How does a protein grip a surface that is charged in one place and greasy right next door? This site on a c-type cytochrome from Pseudomonadota combines acidic side chains, exposed hydrophobic patches and glycine-rich loops that offer mostly backbone. Our binder is a nanobody, numbered sequentially along its chain rather than by an antibody scheme. All structures and binding effects here are computed, not measured.

Target: MRFALGAAVLIVVSGRLLASDADGQAALELGKDVFTSLAEPRCSVCHTLADAGAAGKVGPSLDEQQPTEDDVKLSIMEGGGVMPPYAGILTPEQIDAVAKYVSSVAGKTQ

Starting nanobody: QVQLQESGGGLVQAGGSLRLSCAASEHALHIKTMGWFRQAPGKEREFVAAIIWSDGSTYYADSVKGRFTISRDNAKRTQYLQMSSLKPEDTAVYYCAASRWYTSGGDENWYDYWGQGTQVTVSS

The nanobody's first binding loop, CDR1, meets the target's helical D70, D71 and L74. Its third, CDR3, stretches from the target's P60 to E78 and G79. Each candidate adds mutations to the working design, the best so far.

## Candidate 1: L29E+D112N

L29 in CDR1 has no lasting contact, while D112 in CDR3 grazes the target's G79, G80 and G81. Relative to the starting nanobody, L29E+D112N is predicted to bind better and becomes the working design.

E29 stays clear, and N112 just brushes G80. Removing a negative charge near the target's E78 might help, but the mutations' effects cannot be separated.

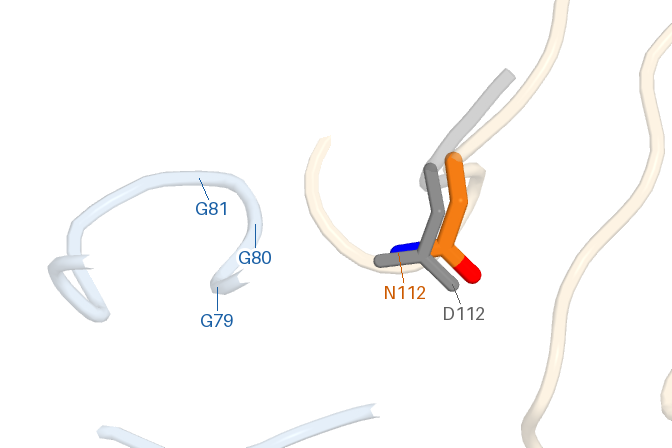
D112N beside target G79, G80 and G81, with the old side chain gray, the new one orange and the target blue. Each close-up shows one of several predicted models, with close polar atoms joined by dashes; the text goes by what most predictions agree on, which may be fewer bonds.

## Candidate 2: A28S+S57R+S104E

A28 in CDR1, S57 in CDR2 and S104 in CDR3 all lack steady target contacts. Predicted affinity goes up, and all three mutations carry forward.

The replacements make no steady contacts either, leaving the gain unexplained.

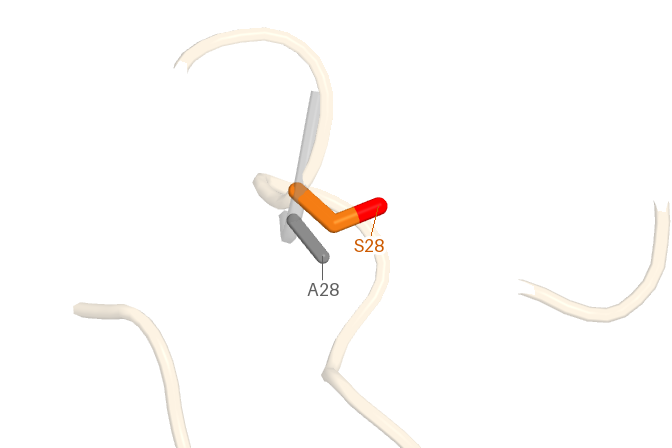
A28S, with no target residue close enough to draw.

## Candidate 3: W53L+D107E+W110E

W110 in CDR3 rests against the target's P60, while W53 in CDR2 and D107 in CDR3 have no regular partner. The model suggests these mutations leave affinity lower than before.

None of the new residues engages the target. Aromatic rings stack well on proline, so losing that pairing is a plausible cause.

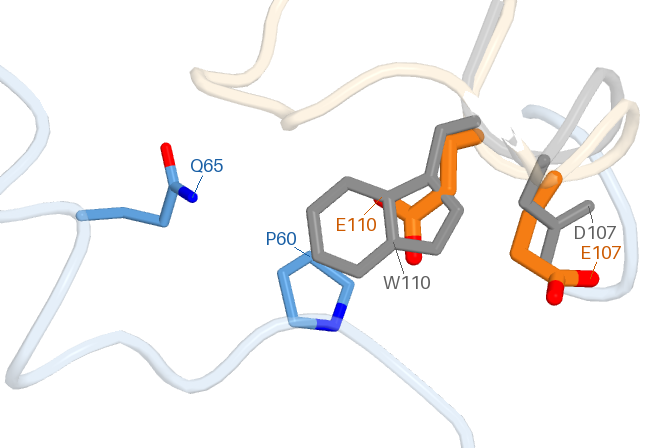
W110E and D107E with target P60 and Q65.

## Candidate 4: R100F+N109G

In CDR3, R100 lies against the target's L74 and S75, hydrogen-bonds to S75 and the G79 backbone, and forms a salt bridge with E78. N109 has no stable contact. With these mutations, the nanobody is predicted to bind much more loosely.

F100 keeps the packing but cannot make arginine's polar bonds, which may be costly here. G109 only skims target G80, G81 and V82, and the binder's H30 leaves D70.

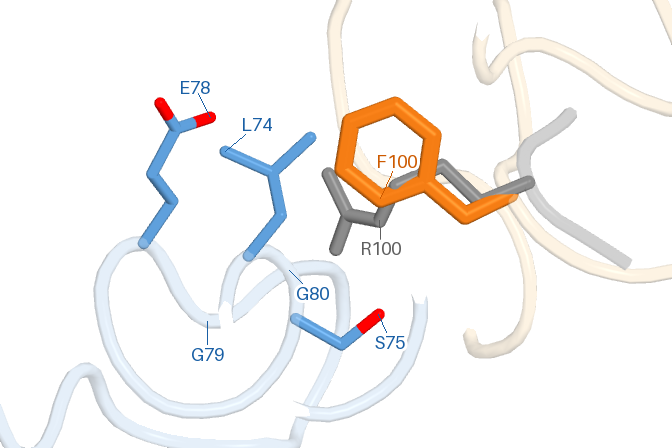
R100F with target L74, S75, E78, G79 and G80.

## Candidate 5: T103P+N109S+W110Y

Of these CDR3 residues, only W110 has a steady partner, the target's P60. For this trio, the model expects binding to fall sharply.

It finds no reliable binding arrangement. Proline could distort the loop, or tyrosine could fit less well than tryptophan, but both are guesses.

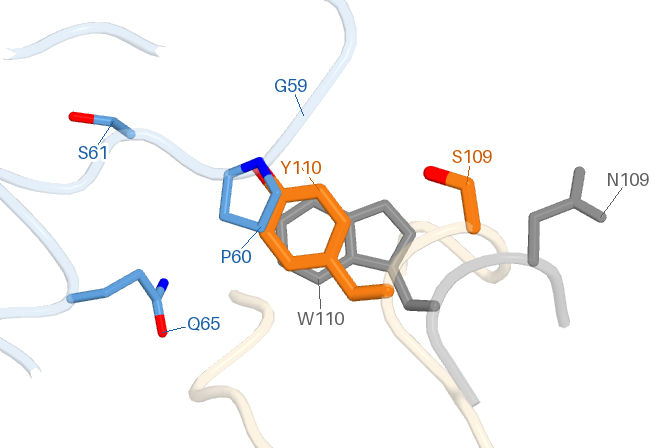
W110Y and N109S with target G59, P60, S61 and Q65.

## Candidate 6: R100T+Y102R+Y113E

R100 spans the target's L74, S75, E78 and G79. Y102 leans on the target's Q65 and bonds to it through its own backbone, while Y113 hydrogen-bonds to E78. Swap in these mutations and the predicted result is a far weaker binder.

The complex is too uncertain to inspect. Replacing both of E78's partners, one with a like charge, could be responsible.

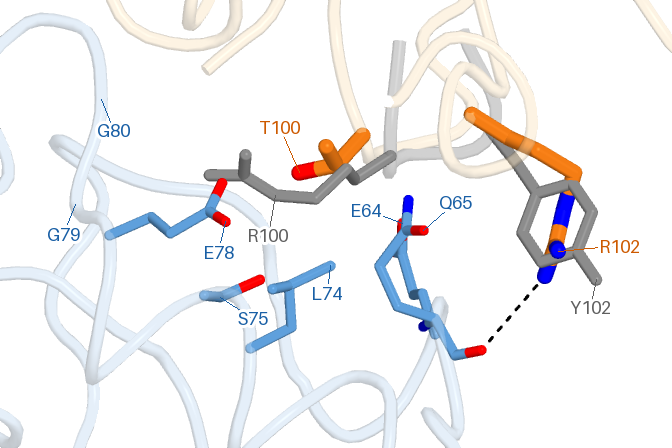
R100T and Y102R with target E64, Q65, L74, S75 and E78 through G80.

## Candidate 7: E29L+E104S+N109S

Two earlier mutations are reversed and N109 changes, all at positions without lasting contacts. This combination is predicted to bind worse than the working design.

S109 grazes the target's G81, while L29 and S104 stay clear. The binder's glutamates may help indirectly, but the contacts don't show how.

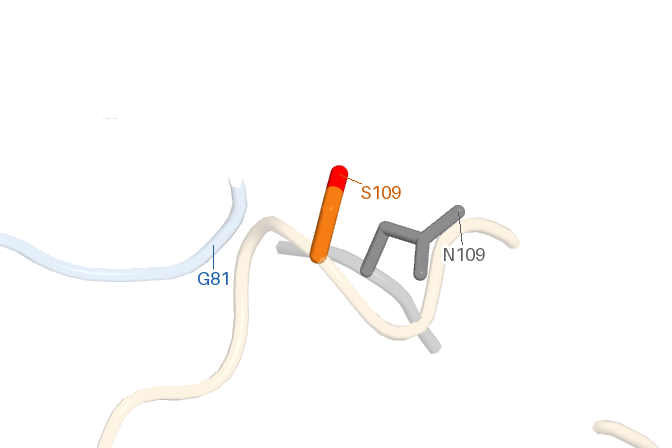
N109S beside target G81.

## Candidate 8: R100E+Y102F+Y113S

These mutations again replace the binder's R100 and Y113, which hold the target's E78, and Y102, which holds Q65. Predicted affinity drops steeply.

No trustworthy placement emerges. Glutamate at 100 would turn attraction to E78 into repulsion, though both tyrosines also change.

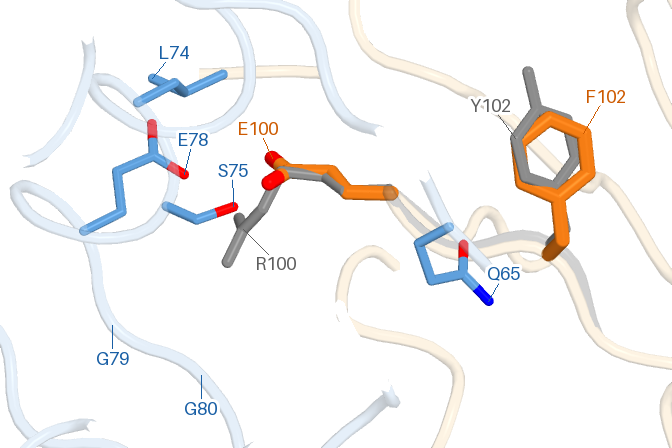
R100E and Y102F laid onto the earlier design's pose, with target Q65, L74, S75 and E78 through G80.

## Candidate 9: R100F+G106D

R100, with its polar bonds to the target's S75, E78 and G79, changes alongside G106, a CDR3 residue without steady contacts. The model suggests affinity ends up far lower.

F100 covers L74 and S75, and D106 finds no partner. The binder's H27 now reaches L74, and N112 meets G80 and bonds to the G79 backbone, apparently too little compensation.

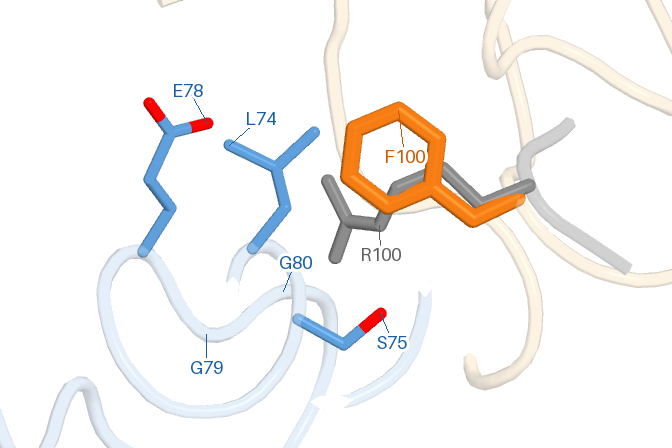
R100F near target L74, S75 and E78 through G80.

## Candidate 10: H30S+Y102W+Y113F

H30 in CDR1 sits against the target's D70 and L74 and hydrogen-bonds to D71. Y102 holds Q65, and Y113 bonds to E78. Once mutated, the nanobody is expected to bind far less tightly.

W102 preserves the Q65 contacts, but little S30 only brushes L74, and F113 lacks the hydroxyl for E78. R100 also loses its S75 bond. These polar losses seem to outweigh fresh packing on target G59, G80 and V82.

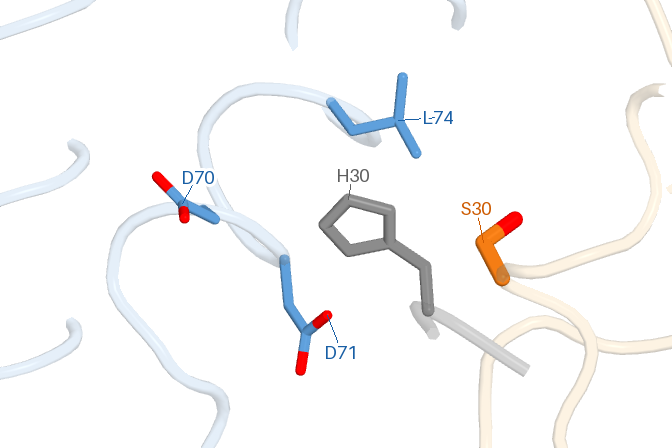
H30S with target D70, D71 and L74.

## Candidate 11: R57S+R100L

R57 has no regular partner, whereas R100 combines packing with bonds to the target's S75, E78 and G79. For this pair, the model expects binding to fall.

S57 stays clear, and L100 retains only the packing on L74 and S75. The binder's Q1 reaches target E78 and W101 reaches P67, seemingly without making up the difference.

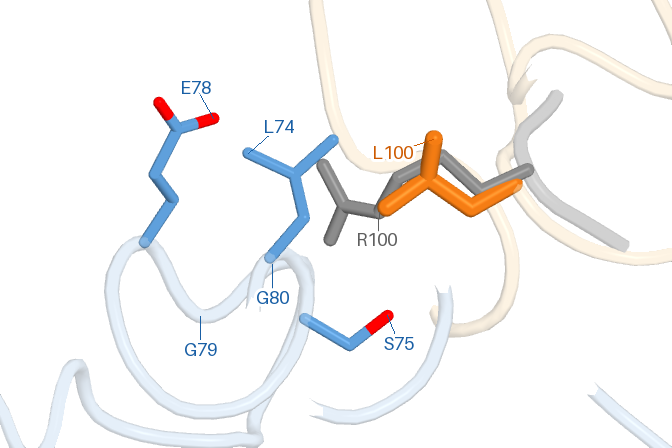
R100L with target L74, S75 and E78 through G80.

## Candidate 12: R100F+T103L+N109G

R100 bonds to the target's S75, E78 and G79, while T103 and N109 lack steady contacts. Swap in these three and the nanobody is predicted to be a stronger binder, making it the new working design.

F100 lies on L74 and S75, and G109 forms a backbone-to-backbone hydrogen bond with the target's V82. W101 and W110 both reach target H47, and W110 bonds to the V58 backbone.

Only T103L separates this from candidate 4, so it makes the difference in this background. Since L103 merely grazes the target's P60, it probably works by helping CDR3 settle differently.

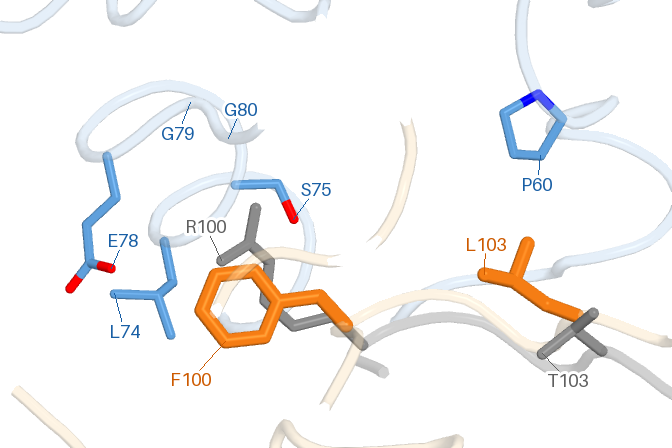
R100F and T103L with target P60, L74, S75 and E78 through G80.

## Candidate 13: Y102H+W110H

Y102 holds the target's Q65, and W110 now spreads over H47, V58, G59, P60, V82 and M83. Relative to the new working design, this variant is expected to bind much worse.

The histidines keep the hydrogen bonds to Q65 and V58, but H102 loses its packing and H110 covers only G59 and P60. The binder's H30 and F100 also slip off D70 and L74, respectively. Smaller rings likely bury too little surface.

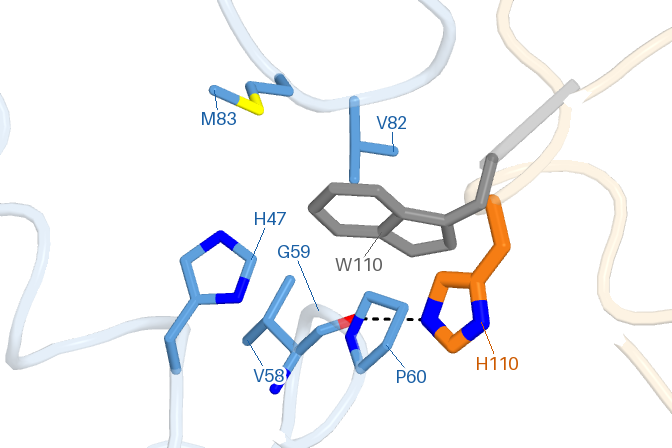
W110H with target H47, V58, G59, P60, V82 and M83.

## Candidate 14: W101V+Y102T

W101 nestles against the target's H47, P60, L62 and Q65, with Y102 also on Q65. Predicted affinity plunges.

The model cannot place this nanobody with confidence. Short, branched side chains presumably cannot fill the space of these aromatics.

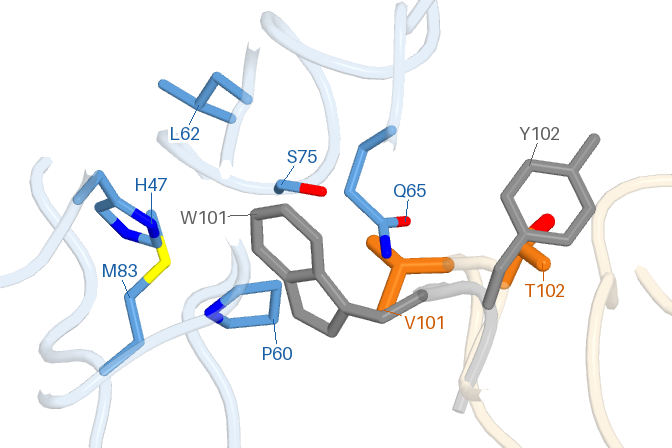
W101V and Y102T laid onto the earlier design's pose, with target H47, P60, L62, Q65, S75 and M83.

## Candidate 15: F100L+G106D+D107E

F100 rests on the target's L74 and S75, while G106 and D107 have no lasting contacts. The model suggests these mutations lower affinity.

L100 touches the same residues, and D106 and E107 stay clear. The contacts offer no explanation, though losing a flexible glycine might strain CDR3.

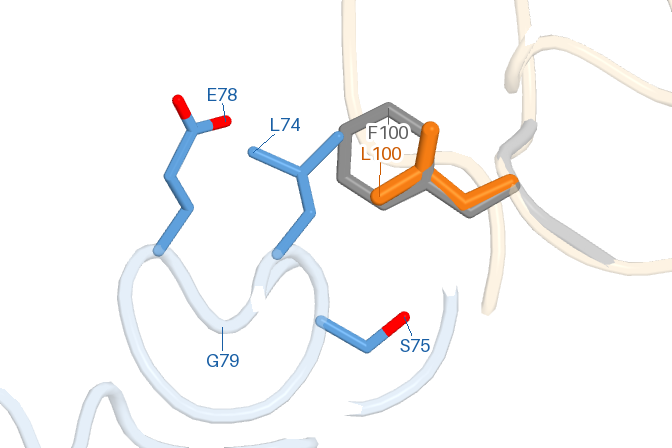
F100L with target L74, S75, E78 and G79.

## Candidate 16: F100M+W101Y

F100 covers the target's L74 and S75, and W101 covers H47, P60, L62 and Q65. With both replaced, the nanobody is predicted to bind much more loosely.

M100 keeps the same partners. Y101 gains a hydrogen bond to S75 but loses L62, suggesting that tryptophan's reach is worth more, although methionine may share the blame.

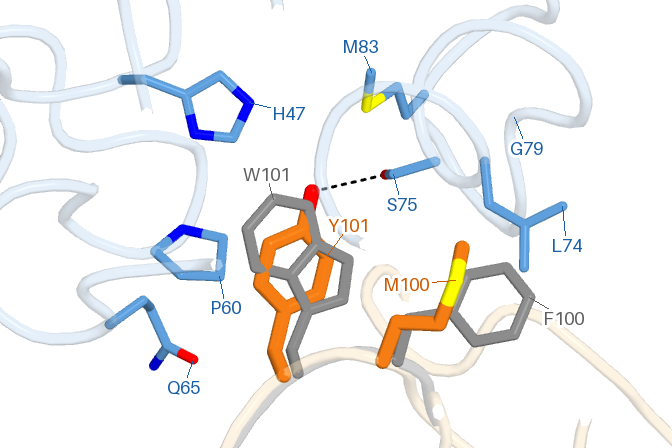
W101Y and F100M with target H47, P60, Q65, L74, S75, G79 and M83.

## What this target wants

Candidate 12 is the best overall, predicted to bind far better than the start, with a confidently modelled interface. It carries A28S+L29E+S57R+R100F+T103L+S104E+N109G+D112N.

Final nanobody: QVQLQESGGGLVQAGGSLRLSCAASEHSEHIKTMGWFRQAPGKEREFVAAIIWSDGRTYYADSVKGRFTISRDNAKRTQYLQMSSLKPEDTAVYYCAASFWYLEGGDEGWYNYWGQGTQVTVSS

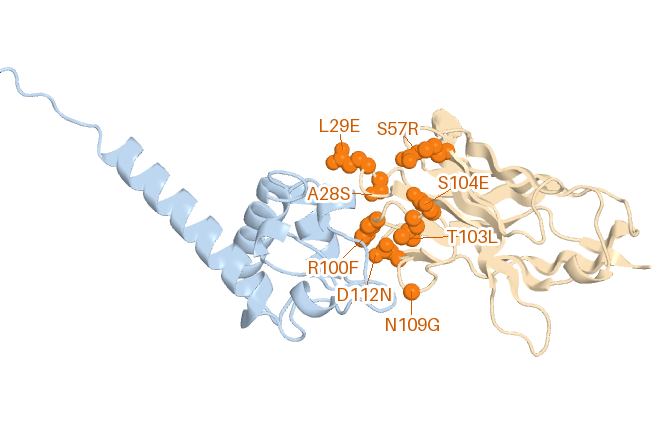
The final complex, with the target pale blue, the binder pale orange and side chains that differ from the start as orange spheres.

The predictions favor large aromatics in CDR3: W101 and W110 over the target's patch around H47 and P60, and Y102 against Q65. They also favor polar partners for the target's acids, with the binder's H30 and K32 at D71 and Y113 at E78. The binder's G109 and N112 bond to exposed backbone at V82 and G79.

Binder position 100 depends on context. Arginine complements the target's E78, and phenylalanine comes out ahead only alongside L103 and G109. Because mutations came in groups, most individual preferences remain inferences. On these predictions, avoid shrinking the tryptophans, stripping the polar partners from D71 and E78 without compensation, or aiming another acid at E78.